# Substitutions in a nanobody designed against a Bacteroidota S4 domain protein

The target was an RNA-binding S4 domain-containing protein from Bacteroidota.

Target sequence: MLEGDKVRIDKWLWAVRIFKTRSLAAEACNKGHVKIGDIPVKASREVRLGEVIKVRLAPIERQYRVKELTDKRMSAPLAVNFVEDITPQEQFDLLNAARAYGFEYREKGSGRPTKRDRRMIDRMKNYEED

Starting nanobody, numbered sequentially along the chain: QVQLQESGGGLVQAGGSLRLSCAASGNIPSTSVMGWYRQAPGKEREFVASITRSGNTNYADSVKGRFTISRDNAKNTVYLQMNSLKPEDTAVYYCAVIEPSGSSGEDEYFYWGQGTQVTVSS

All structures and outcomes described here were predicted by computation, and none was checked by experiment.

Round 1. T31L, in CDR1, was predicted to be neutral. Threonine had rested against target T70, whereas the longer leucine reached target M1 in a shifted pose. Binder E99 and P100 gained contact with target K72, while binder V33 lost contact with target N81. These changes may have cancelled out, and the starting design remained the reference.

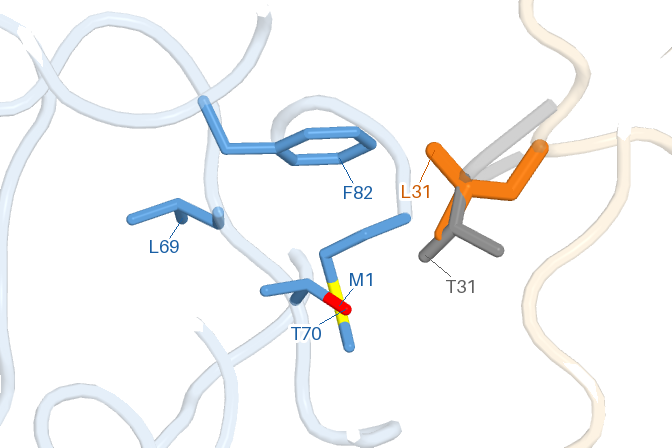
T31L, with the old side chain in gray, the new one in orange, and target M1, L69, T70 and F82 in blue. In every panel, a dashed line is a polar contact in that particular model; a bond that most other predictions lack is treated as absent in the text.

Round 2. S50D and S54D, both in CDR2, were together predicted to be strongly deleterious. Binder S50 had hydrogen-bonded to target N81, and binder S54 to target E68 and the K67 backbone. The variant could not be placed reliably. A carboxylate beside E68 would plausibly be repelled, though neither substitution was tested alone.

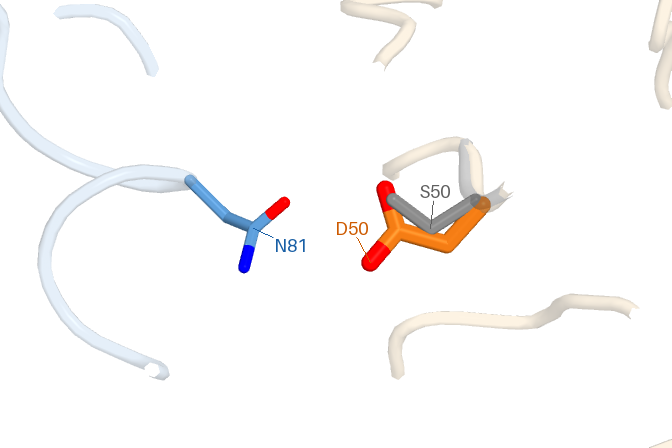
S50D beside target N81, with the variant laid onto the earlier pose.

Round 3. E108D, in CDR3, gave a better predicted binder, which became the reference. Like glutamate, aspartate hydrogen-bonded to the backbone and side chain of target S75 and lay against target L78. It also packed against S75, and binder P100 now met target K72. Shortening the side chain by one methylene may have let the loop sit closer while preserving its polar contacts.

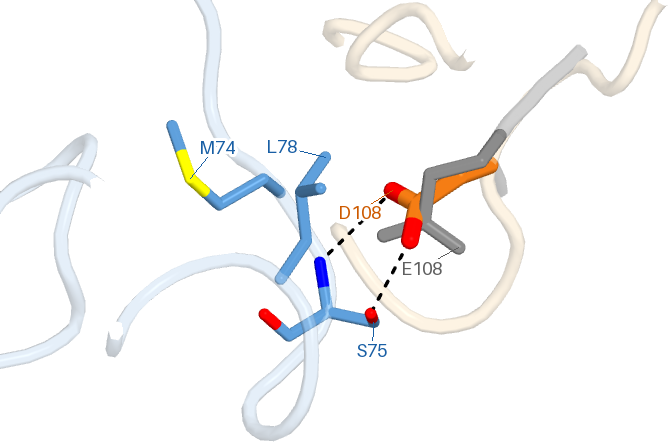
E108D with target M74, S75 and L78.

Round 4. The CDR3 substitution S101R was predicted to be tolerated but no improvement, and was not kept. Serine only grazed target R73, and arginine did the same. The side chain was apparently too peripheral for its added size and charge to matter.

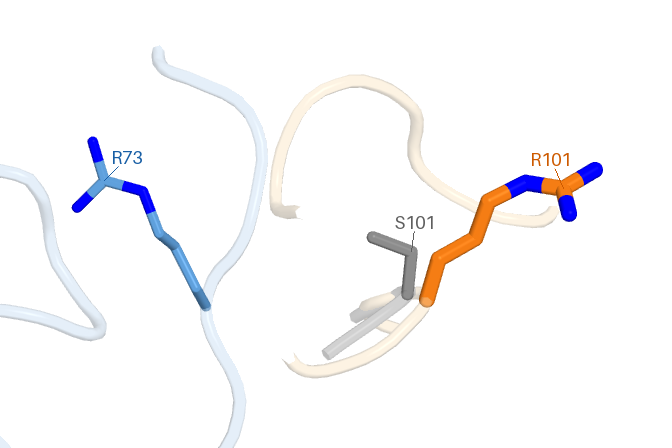
S101R beside target R73.

Round 5. Combining N56V in CDR2 with D108E in CDR3 produced a far poorer predicted binder, with no dependable pose. Binder N56 had lain against target K67 and hydrogen-bonded to its backbone, a bond that a valine side chain cannot make. Since D108E merely restored the starting glutamate, which had also engaged target S75 and L78, N56V was the likelier cause of the lost pose.

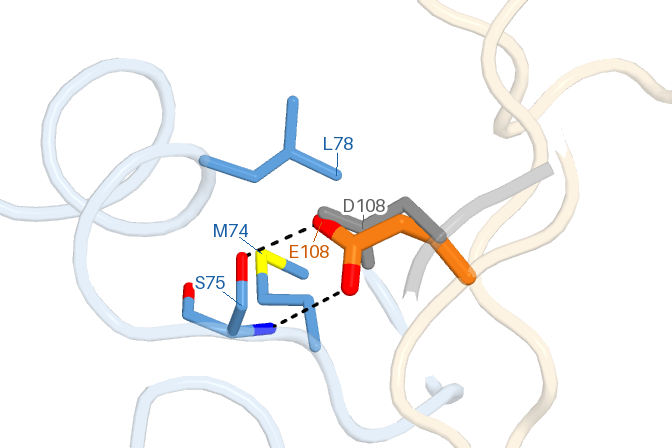
D108E with target M74, S75 and L78.

Round 6. G105N, in CDR3, was neutral in the prediction, leaving the reference unchanged. The glycine backbone had hydrogen-bonded to target R17 and the S75 backbone, whereas asparagine made no lasting contact. A new hydrogen bond between binder S104 and target R73 may have compensated.

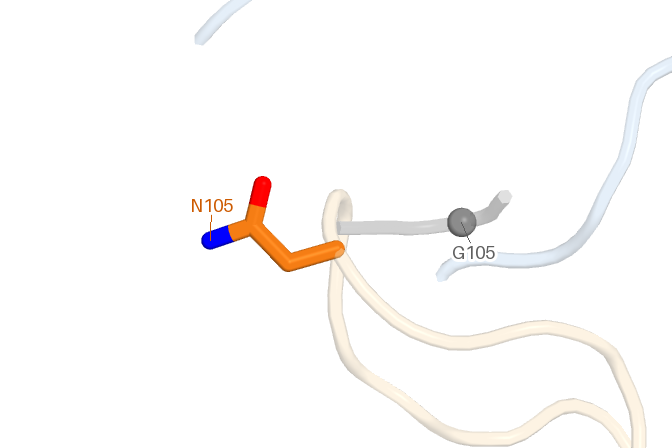
G105N, with the old binder laid onto the new pose and no target residue near enough to draw.

Round 7. The CDR3 pair E99R and S101T was predicted to be damaging and was dropped. Binder E99 had brushed target L78, and arginine found no steady partner. Threonine, like serine, stayed at the fringe of target R73. Such marginal contacts did not explain the decline.

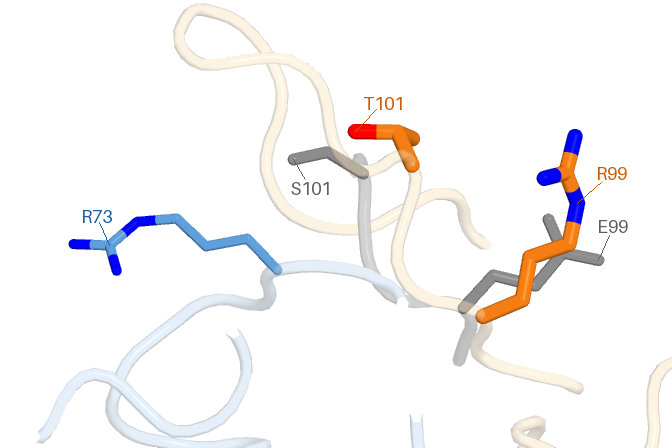
E99R and S101T with target R73.

Round 8. T52D and S54Y, in CDR2, were jointly predicted to be severely damaging. Both original residues had hydrogen-bonded to target E68, and the threonine had also packed against it and target N81. No trustworthy pose emerged. Charge repulsion from aspartate or crowding by tyrosine could have been responsible, but their effects were not separated.

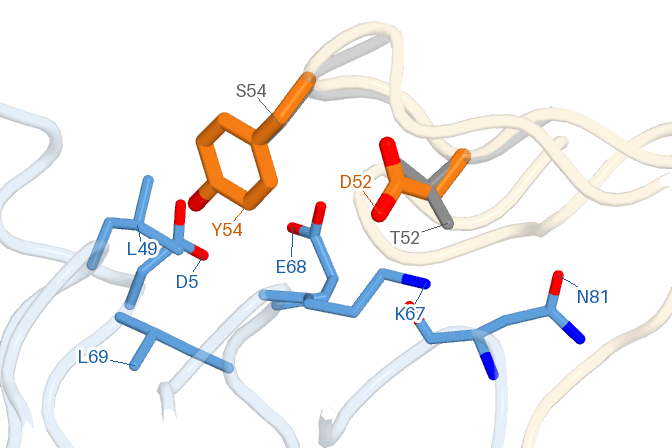
T52D and S54Y laid onto the earlier pose, near target residues including L49, K67, E68 and N81.

Round 9. D108H made the nanobody a far poorer predicted binder. Aspartate had hydrogen-bonded to target S75 and fitted against it and target L78; with histidine, the complex could not be modelled with confidence. As both aspartate and glutamate had engaged this site, it seemed to prefer a carboxylate acceptor to a bulkier, largely uncharged ring.

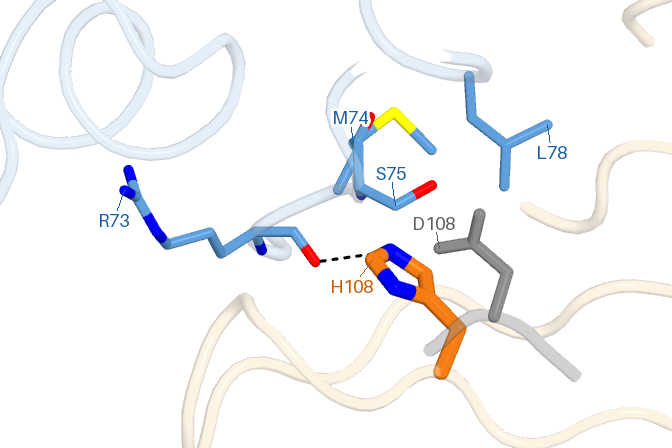
D108H with target R73, M74, S75 and L78.

Round 10. G105A was predicted to be neutral and was not adopted. Like asparagine, alanine gave up the backbone hydrogen bonds to target R17 and S75, this time with no replacement elsewhere. Those bonds therefore appeared to contribute little.

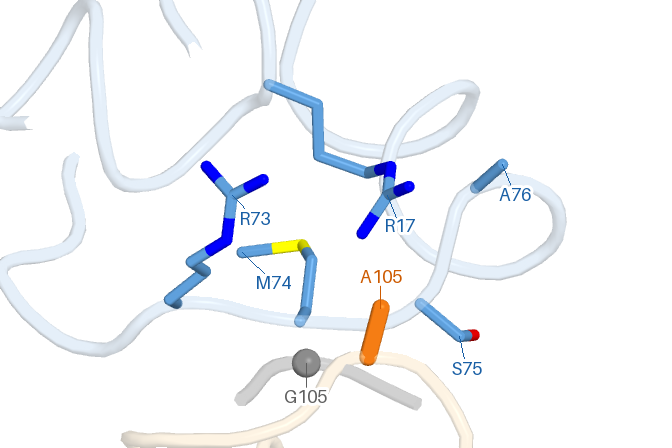
G105A with target R17, R73, M74, S75 and A76.

Round 11. T31L in CDR1 and S54R in CDR2 were together predicted to be advantageous, and both entered the reference. Leucine kept threonine's contact with target T70 and added target M1 and K72. Where serine had hydrogen-bonded to target E68, arginine formed salt bridges with target E3 and E68 and lay along target L49. Binder N56 also gained a hydrogen bond to E68. A long, positive side chain plausibly suited this acidic patch. T31L alone had been neutral, which pointed toward arginine, but that was in an earlier background and a joint effect remained possible.

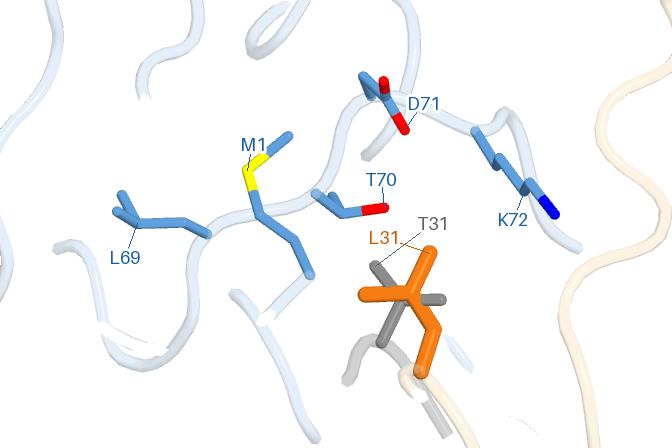
T31L with target M1, L69, T70, D71 and K72.

Round 12. With G102Y, in CDR3, the design was a poorer predicted binder than the new reference. Glycine had formed a backbone-to-backbone hydrogen bond with target R73, a residue that tyrosine scarcely reached. The large side chain may have prevented the two backbones from approaching closely.

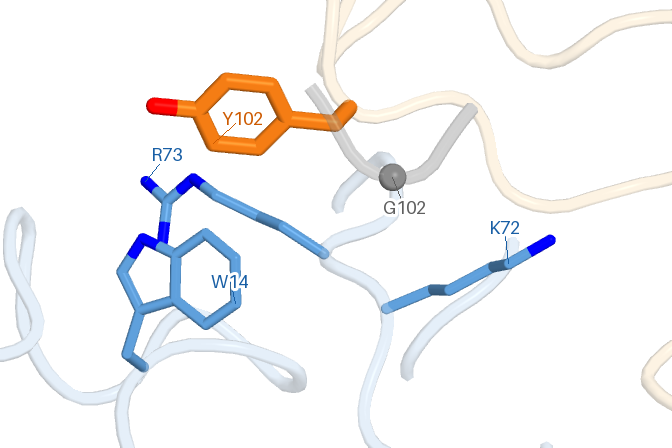
G102Y with target W14, K72 and R73.

Round 13. G102F was also predicted to be deleterious. The backbone bond to target R73 disappeared, and phenylalanine held no stable contact. The agreement between the two aromatic residues suggested that bulk, or the loss of glycine's conformational freedom, mattered more than tyrosine's hydroxyl.

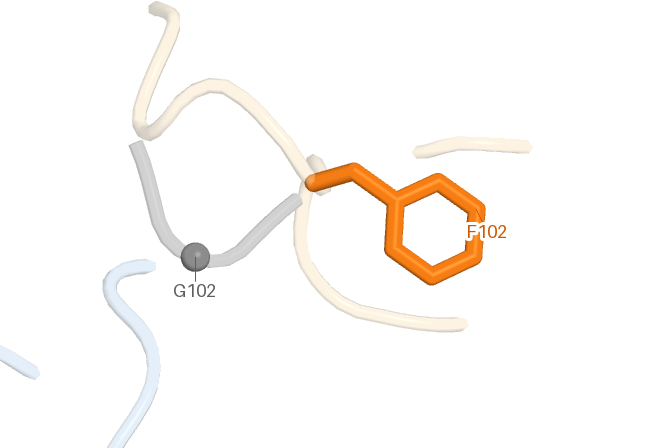
G102F, with the old binder laid onto the new pose and no target residue within drawing range.

Round 14. I98E, in CDR3, was predicted to be highly damaging. Glutamate still touched target L78, as isoleucine had, but binder E106 lost its salt bridge to target R17. Holding a charge against a leucine probably cost hydration without offering a polar partner in return.

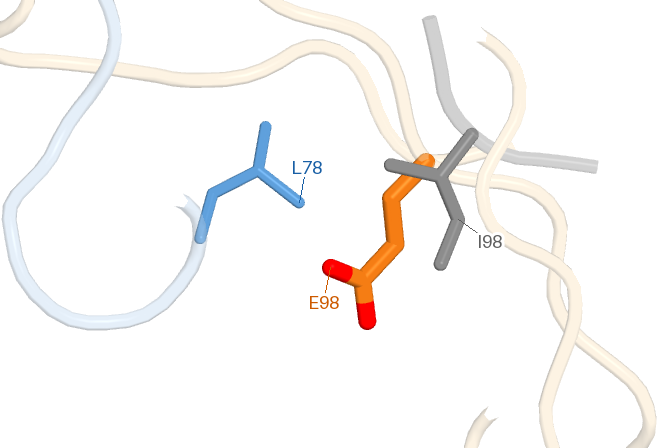
I98E beside target L78.

Round 15. R54E in CDR2 with G102D in CDR3 yielded a much poorer predicted binder, whose placement was uncertain. Arginine had paired with target E3 and E68, which glutamate would be expected to repel. Aspartate replaced the glycine whose backbone had bonded to target R73. Either substitution, or both, could have caused the loss.

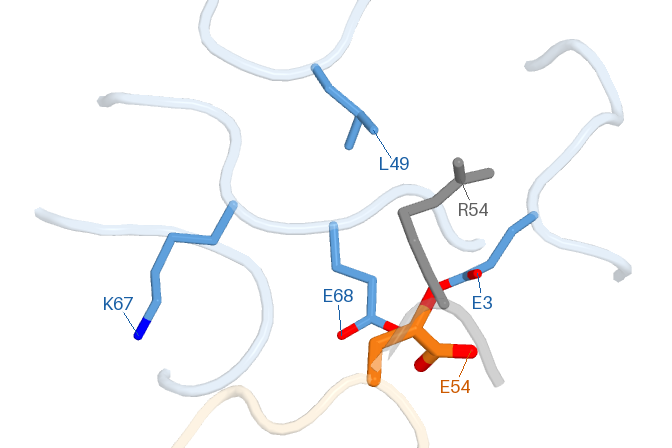
R54E with target E3, L49, K67 and E68.

Round 16. The CDR1 substitutions L31Q and V33T were predicted to be strongly deleterious as a pair, and no convincing pose was found. Leucine had packed against target M1, T70 and K72, and valine against target L78, N81 and F82. Greater polarity may have disrupted this packing. Because position 31 had earlier accommodated polar threonine, V33T was a reasonable suspect, although it was not isolated.

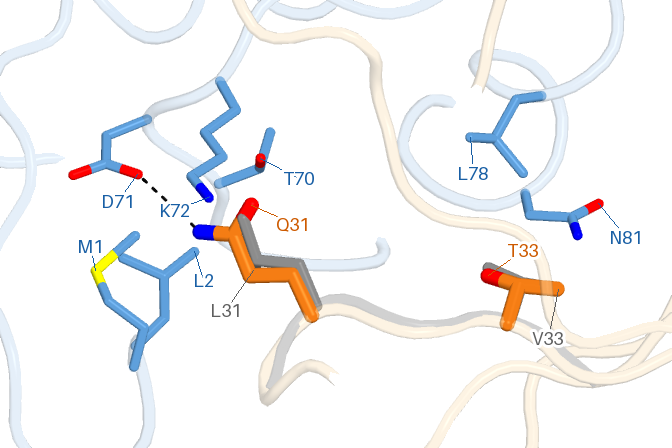
L31Q and V33T with target residues including M1, T70, K72, L78 and N81.

Round 17. S32G in CDR1 and F110R in CDR3 were together predicted to be beneficial, and both were kept. Neither position made persistent contact with the target before or after. The contacts thus offered no explanation, and neither substitution could be credited alone.

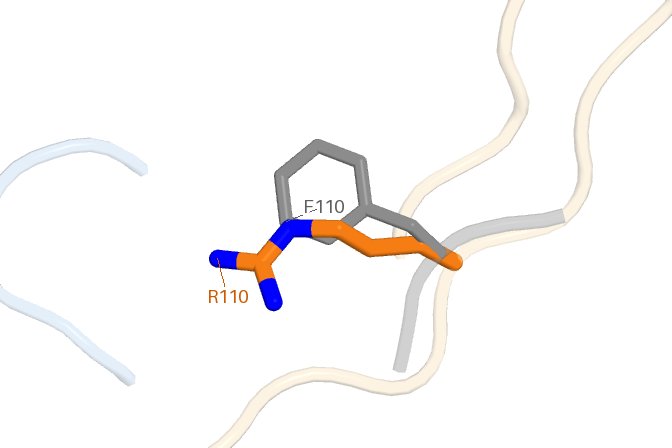
F110R, with no target residue close enough to draw.

The best design overall came from round 17 and carried T31L, S32G, S54R, E108D and F110R. It was a far better predicted binder than the starting nanobody, with an interface modelled at moderate confidence.

Final sequence: QVQLQESGGGLVQAGGSLRLSCAASGNIPSLGVMGWYRQAPGKEREFVASITRRGNTNYADSVKGRFTISRDNAKNTVYLQMNSLKPEDTAVYYCAVIEPSGSSGEDDYRYWGQGTQVTVSS

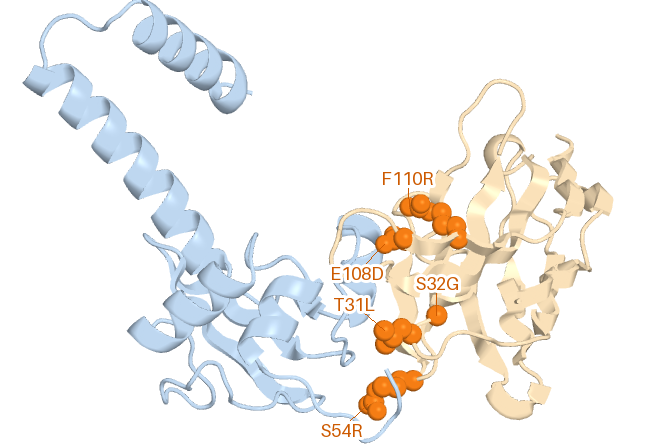
The final complex, with the target in pale blue, the binder in pale orange and the side chains that differ from the start as orange spheres.

Against this target, the predictions favored nonpolar packing flanked by specific polar contacts. Binder V33, I98 and P100 covered target L78 and its neighbors, while binder L31 extended the packing to target M1, T70 and K72. In CDR2, small neutral hydrogen-bonding residues (S50, T52 and N56) served target N81, E68 and K67. Arginine was the preferred residue tried at binder position 54, alongside L31, although the final model retained its packing against target L49 and E68 without the salt bridges. In CDR3, the favored arrangement was a short carboxylate at 108 for target S75, glycine at 102 for the target R73 backbone, and the unchanged E106 paired with target R17 and R73.

The predictions disfavored a negative charge at binder position 98, histidine at 108 and aromatic residues at 102. On the less direct evidence of paired substitutions, they also argued against acidic residues in CDR2, valine at 56 and added polarity at 31 and 33 together. Binder positions 101 and 105 tolerated the single substitutions tried, but offered no predicted gain.